# Nanobody variants against an Acinetobacter AsnC family transcriptional regulator

Target, an AsnC family transcriptional regulator from Acinetobacter: MNDTDDQILGLLRKNARISITDLAAKIKVSRATIQKRIEYMERHGIIHGYTIRVKPNVDKNIIRAWMYIQVEGNKTNTVTQQLCLEPAILKLHTTNGKWDLLVELESDSLENFDRILDRVRTITGISNTETSILLSTYKA

Starting nanobody, numbered sequentially along the chain: EVQLVESGGGVVQPGGSLRLSCVASRIDYYLGYVAWYRQTPGNQRDWLATIVLGYGIGYADSVKGRFTVSRDNAKNTVYLQMNSLRPEDTALYYCRDMTFDYWGQGTLVTVSS

Co-folded model of the target and the binder:
Amino acid sequence: MNDTDDQILGLLRKNARISITDLAAKIKVSRATIQKRIEYMERHGIIHGYTIRVKPNVDKNIIRAWMYIQVEGNKTNTVTQQLCLEPAILKLHTTNGKWDLLVELESDSLENFDRILDRVRTITGISNTETSILLSTYKA
Amino acid sequence: EVQLVESGGGVVQPGGSLRLSCVASRIDYYLGYVAWYRQTPGNQRDWLATIVLGYGIGYADSVKGRFTVSRDNAKNTVYLQMNSLRPEDTALYYCRDMTFDYWGQGTLVTVSS
């Protein structure tokens, strides 16, 4: 990673639809250089992908939730490995304080969500959980 | 530290009705995300319904139209109204707090002649 790569990433985070021409102009390098560095970052997994942000509630049927997780003893690595296998977990974080982990979950129904919670809560090493379903999103 | 308590089970004839209640052992524990399950001997617990205050209610296909979940906000109590009961509804019925995963001990429902 060089200074040009960092500048490209900064501009792409603000607007991933920015043109190669505009990137080159703003960073003051050639278009060929911009394209080469983007292709390099995509090939090497520095850029994992591109996504969109949408207005809250566009997907009305999707249940979104956060779950705090407390892990017994020193089993955090084992629990984290198991949680990474769960397709319904979109993000998994370590936290400080009372809770050890925070996961962000999605499901298409309450029935499926109940099954997801059962799968997570039966992982060996999880001692306590707190789940909050996200009802309304006022800023995203 | 929190225990859920089911009540309202009993013996009823086919076609009858029962209403089960779910409360928390601590009066200050808010029941806003509660599921109902049932279990027959030798089988896994079956999900029946879930109520999420502020969101909605979901039902298993096997009980939709016969069972209704409701909540009394003033009493902080969740109910399962069971109508048109059948012998196959005979089971131990549990409420579960889905926020922290607290369970009750269950209340027995027997549907027989």

Nothing here was measured: the structures and all effects on binding are computed predictions.

## CDR3 and nearby binder positions

M98N: no predicted change in binding. In CDR3 of the starting design, the first template, M98 lies against target D114 and L117 and makes a backbone hydrogen bond to R121. Asparagine keeps the L117 and R121 contacts and hydrogen-bonds to D114, while binder D101 gains a salt bridge to R121. These polar gains may only offset the smaller nonpolar surface, and the template keeps M98.

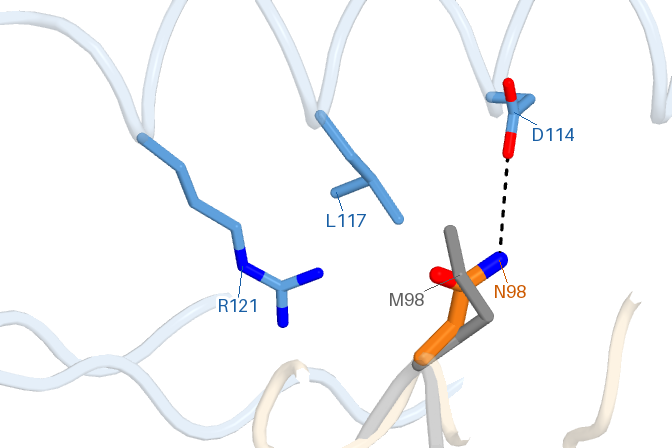
M98N with target D114, L117 and R121; in the close-ups, old side chains are gray, new ones orange and target residues blue. Dashes in these pictures mark polar contacts in a single prediction; the discussion ignores those that don't recur across predictions.

The predicted outcome of T50P is a large loss of binding. T50, in CDR2, only grazes target L110, and the mutant cannot be placed reliably on the target. So slight a contact hardly explains the loss; proline, which restricts the backbone and lacks an amide hydrogen, may distort the nanobody itself. The change is dropped.

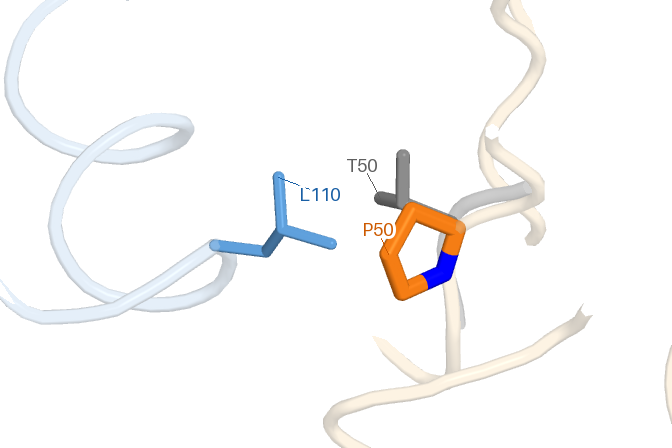
T50P with target L110.

With Y33L and T99E in place, the binder is predicted to underperform the template. In CDR1, Y33 rests against target F113 and I133, whereas leucine reaches only I133. In CDR3, E99 preserves the backbone hydrogen bonds of T99 to target R121 and T131 but brings a negative charge near E130. Lost aromatic packing, charge repulsion or both could be responsible, and neither change is kept.

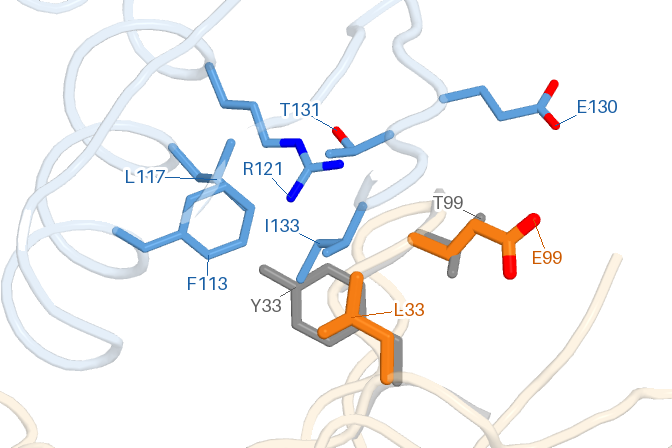
Y33L and T99E with target F113, L117, R121, E130, T131 and I133.

Predicted consequence of R96Y: greatly weakened binding. R96, in CDR3, forms salt bridges with D114 and D118 on a target helix, although it also lies near the positive R121. With tyrosine, the model finds no dependable binding arrangement. Charge pairing with the aspartates probably helps anchor the loop, a role a neutral ring cannot fill. R96 stays.

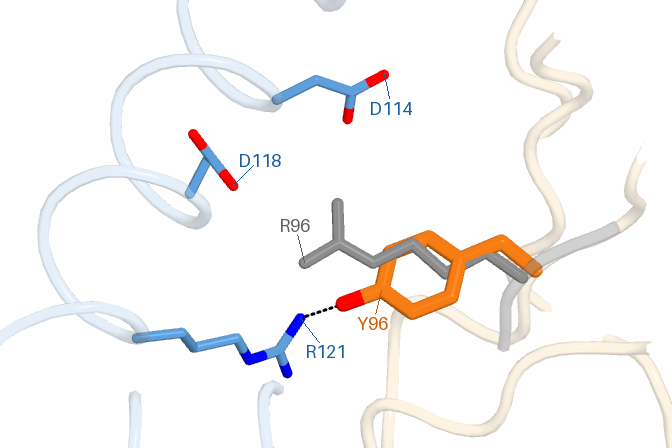
R96Y with target D114, D118 and R121.

## CDR2 and the surface around target L110

G56L with T99I: a worse binder in the prediction. Leucine turns the marginal contact of G56 with target L110 into real packing, and I99 retains the backbone bonds to R121 and T131. However, binder V52 loses L110, and binder Y55 moves from I63 and L110 to I133 and L135. Replacing the flexible glycine may displace CDR2, though a cost from T99I cannot be excluded. Both changes are discarded.

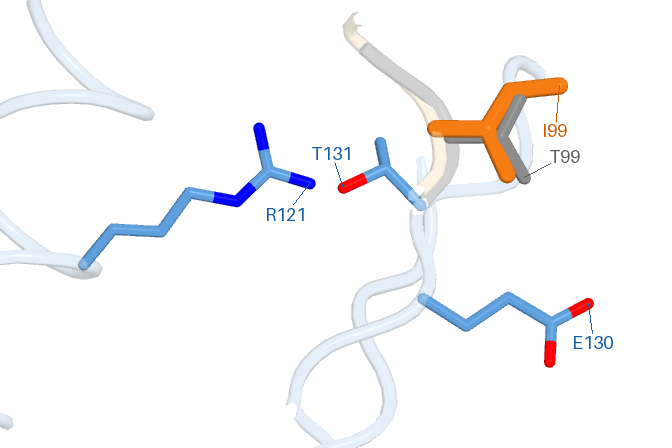
T99I with target R121, E130 and T131.

The computed outcome of G54Y and Y55W is no real change in binding. Position 54 only brushes target L135, as either glycine or tyrosine. W55 keeps the contacts of Y55 with I63 and L110 and extends to L135. This nonpolar patch seems to accept a larger ring, but the pair brings no net benefit and the template is unchanged.

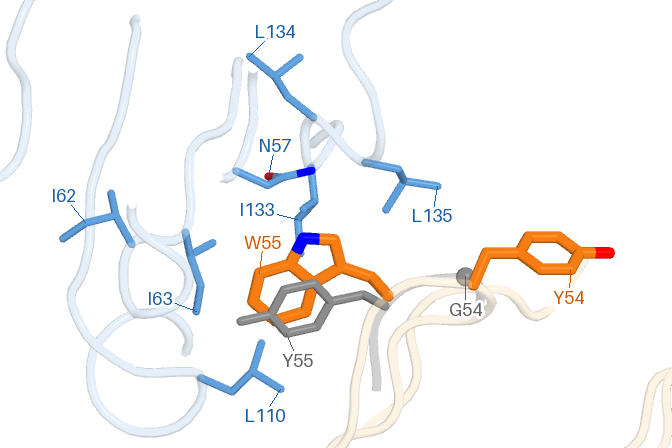
G54Y and Y55W with target I62, I63, L110, I133, L134 and L135.

With T50V and Y55F in place, the binder is expected to outbind the template. Each change removes a hydroxyl beside hydrophobic target residues. Valine, similar in shape to threonine, settles against L110, which T50 scarcely reached. F55 keeps I63 and L110 and adds I133 and L135. A better nonpolar match is the likely reason, although this mutant cannot divide the credit. It becomes the template.

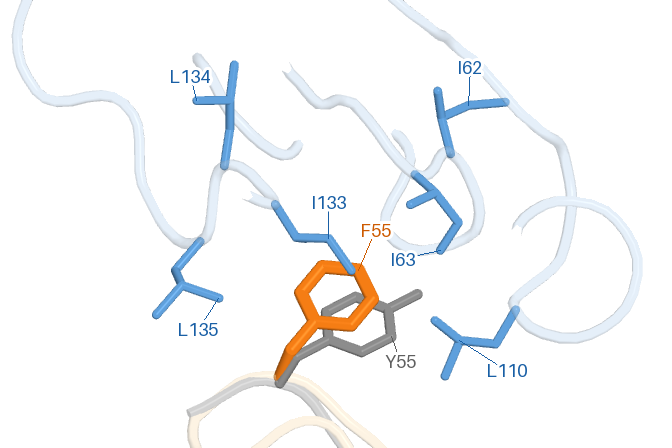
Y55F with target I62, I63, L110, I133, L134 and L135.

Modelled consequence of V50T and F55I: weakened binding. The restored threonine trades target L110 for contact and a hydrogen bond with D114, while binder framework residue W47 loses its packing against D114. I55 holds I133 and L135 but gives up I63 and L110. Both positions thus leave L110, and the new hydrogen bond apparently does not compensate. The template keeps V50 and F55.

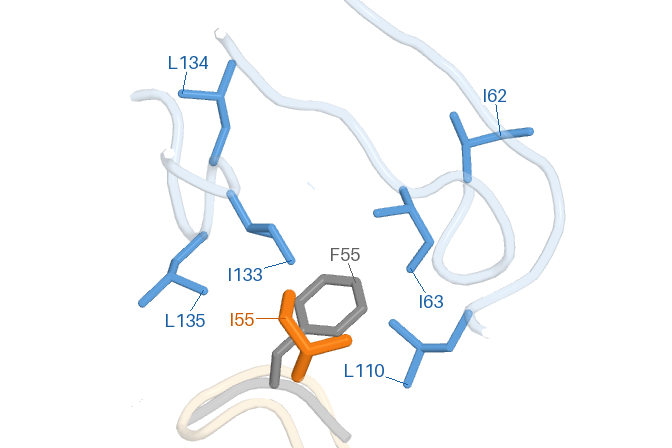
F55I with target I62, I63, L110, I133, L134 and L135.

Y59D: a worse binder, as modelled. Both tyrosine and aspartate make only glancing contact with target E111, so direct contacts explain little. Binder F55 does lose I133, which could reflect a shift in CDR2, and an added negative charge may be unwelcome near a glutamate. Y59 is retained.

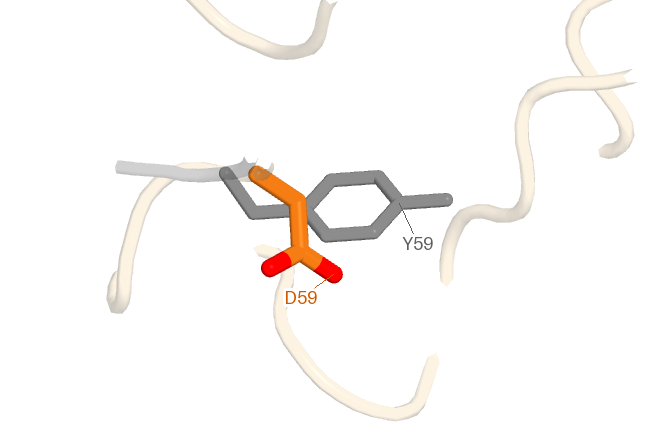
Y59D, with no target residue close enough to be drawn.

The expected outcome of Y33N and V52L is a large loss of binding. In this template, Y33 contacts target F113, L117 and I133 and hydrogen-bonds to D114; asparagine is left with only a faint touch on I133. L52 adds F113 to the L110 and I133 contacts of valine, and binder F55 gains I62. In the framework, Y37 gains a hydrogen bond to D114 as W47 loses one. Removal of the Y33 ring is the more plausible cause, consistent with the Y33L mutant, but neither mutant isolates it. Neither change is carried forward.

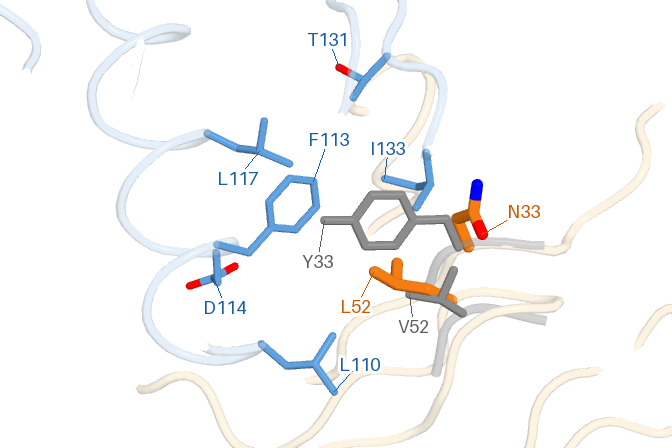
Y33N and V52L with target L110, F113, D114, L117, T131 and I133.

With L53V and F55Y in place, the binder is predicted to match the template. Position 53 stays at the margin of target L135. Y55 keeps I63, L110 and L135 but not I133. The hydroxyl therefore seems tolerable, which hints that V50 contributed to the earlier gain. The template stands.

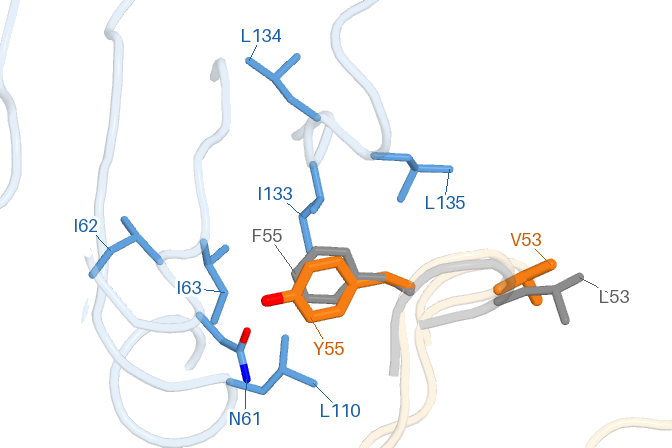
L53V and F55Y with target I62, I63, L110, I133, L134 and L135.

Computed consequence of L53E and F55Y: preserved binding. Glutamate, like leucine, hardly engages target L135, and here Y55 retains all the packing partners of F55. Position 53 appears peripheral enough to carry a charge, and position 55 again accepts either ring. The template keeps L53 and F55.

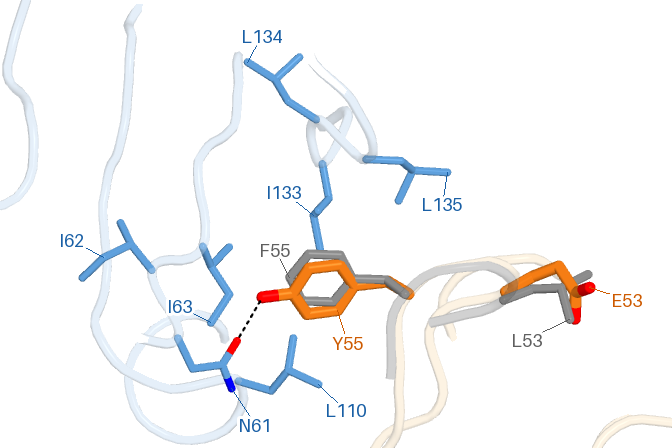
L53E and F55Y with target I62, I63, L110, I133, L134 and L135.

## CDR3 and the target helix from D114 to R121

M98R: a better binder in the prediction. Arginine retains the methionine's packing against target L117 and its backbone bond to R121. It adds salt bridges to D114 and D118 and a hydrogen bond to the D114 backbone. Its long chain and charged tip seem to suit a helix that places a leucine beside acidic residues, outweighing the like charge of nearby R121.

The surrounding binder contacts also rearrange. Y37 takes over hydrogen bonding to target D114 from Y33 and W47, V52 loses L110, and D101 comes near the like-charged D118. This mutant becomes the template.

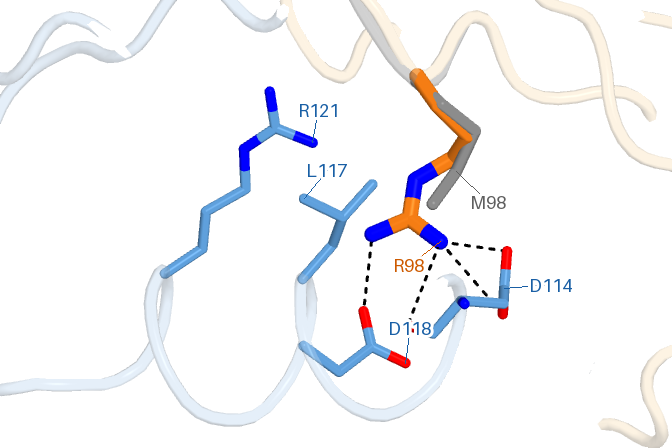
M98R with target D114, L117, D118 and R121.

The modelled outcome of D101Y is a large loss of binding. Binder D101 lies against target R121 and forms a salt bridge with it, despite the proximity of D118. The tyrosine mutant yields no trustworthy position on the target. Loss of the charge pair is a likely cause, and the bulkier ring may also disturb CDR3. D101 stays.

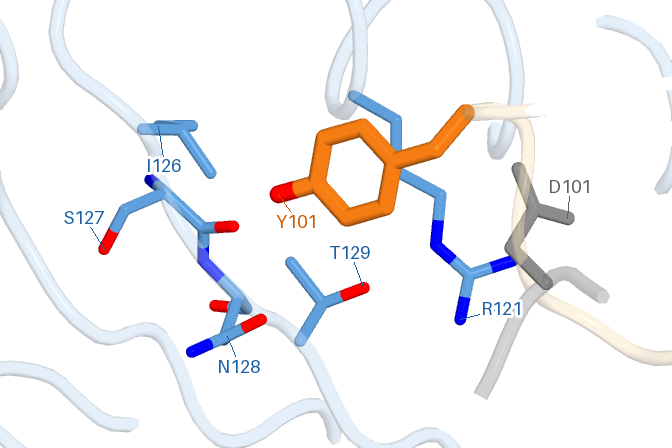
D101Y, overlaid on the template's pose, with target R121, I126, S127, N128 and T129.

With R98N in place, the binder is expected to underperform the template. Asparagine still contacts target L117, keeps the backbone bond to R121 and hydrogen-bonds to D114 and R121, but the salt bridges from this position disappear. Neutral hydrogen bonds appear to be a weaker substitute, in line with asparagine only equalling methionine earlier. The change is dropped.

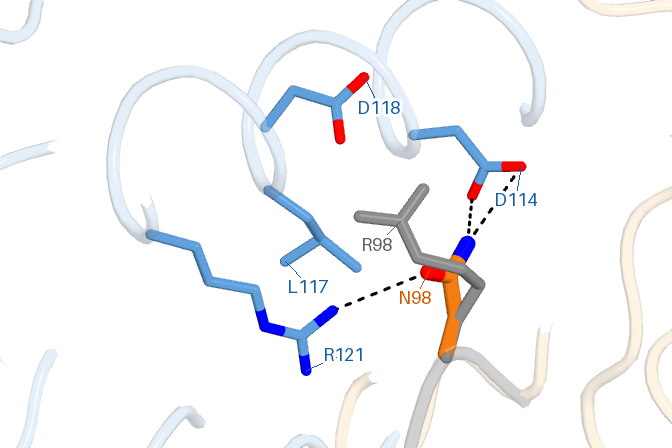
R98N with target D114, L117, D118 and R121.

Predicted consequence of R98I: weakened binding. Isoleucine keeps only the backbone bond to target R121, losing the aspartate contacts and L117. Binder Y33 also loses L117, and D101 loses its salt bridge to R121. Binder R96 gains a salt bridge to D114, but this seems insufficient to make up for a short, uncharged side chain at 98. The template keeps R98.

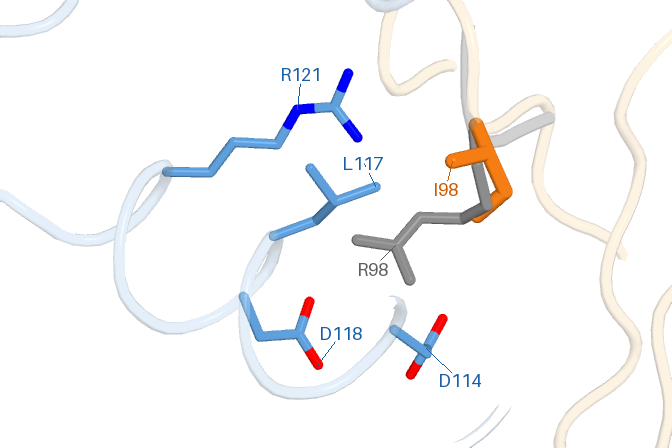
R98I with target D114, L117, D118 and R121.

## The interface as a whole

The best design carries T50V, Y55F and M98R. It is predicted to bind better than the starting nanobody, and its interface is modelled with confidence.

Final sequence: EVQLVESGGGVVQPGGSLRLSCVASRIDYYLGYVAWYRQTPGNQRDWLAVIVLGFGIGYADSVKGRFTVSRDNAKNTVYLQMNSLRPEDTALYYCRDRTFDYWGQGTLVTVSS

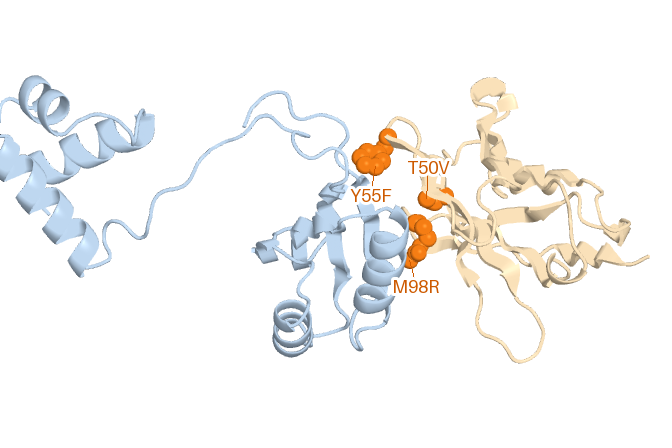
The final complex, with the target in pale blue, the binder in pale orange and side chains that differ from the start as orange spheres.

Along the target's charged helix, the predictions favor arginine at binder positions 96 and 98, facing the D114 and D118 pair, and aspartate at 101, facing R121. Framework Y37 and W47 also meet D114. Position 99 bonds to R121 and T131 through its backbone, with threonine retained there and binder F100 lying against E130.

On the target's hydrophobic surface, they favor tyrosine at binder position 33 over F113, L117 and I133, and valine at 50 against L110. An aromatic ring at 55 suits the patch of I63, L110, I133 and L135. These preferences rest on paired changes and are less certain, as is the apparent tolerance of positions 53 and 54.

The predictions argue most strongly against proline at 50, tyrosine at 96 or 101, and Y33N combined with V52L. They also disfavor aspartate at 59 and giving up the positive charge at 98. More tentatively, they count against smaller side chains at 33, isoleucine at 55, bulk at 56, and glutamate or isoleucine at 99.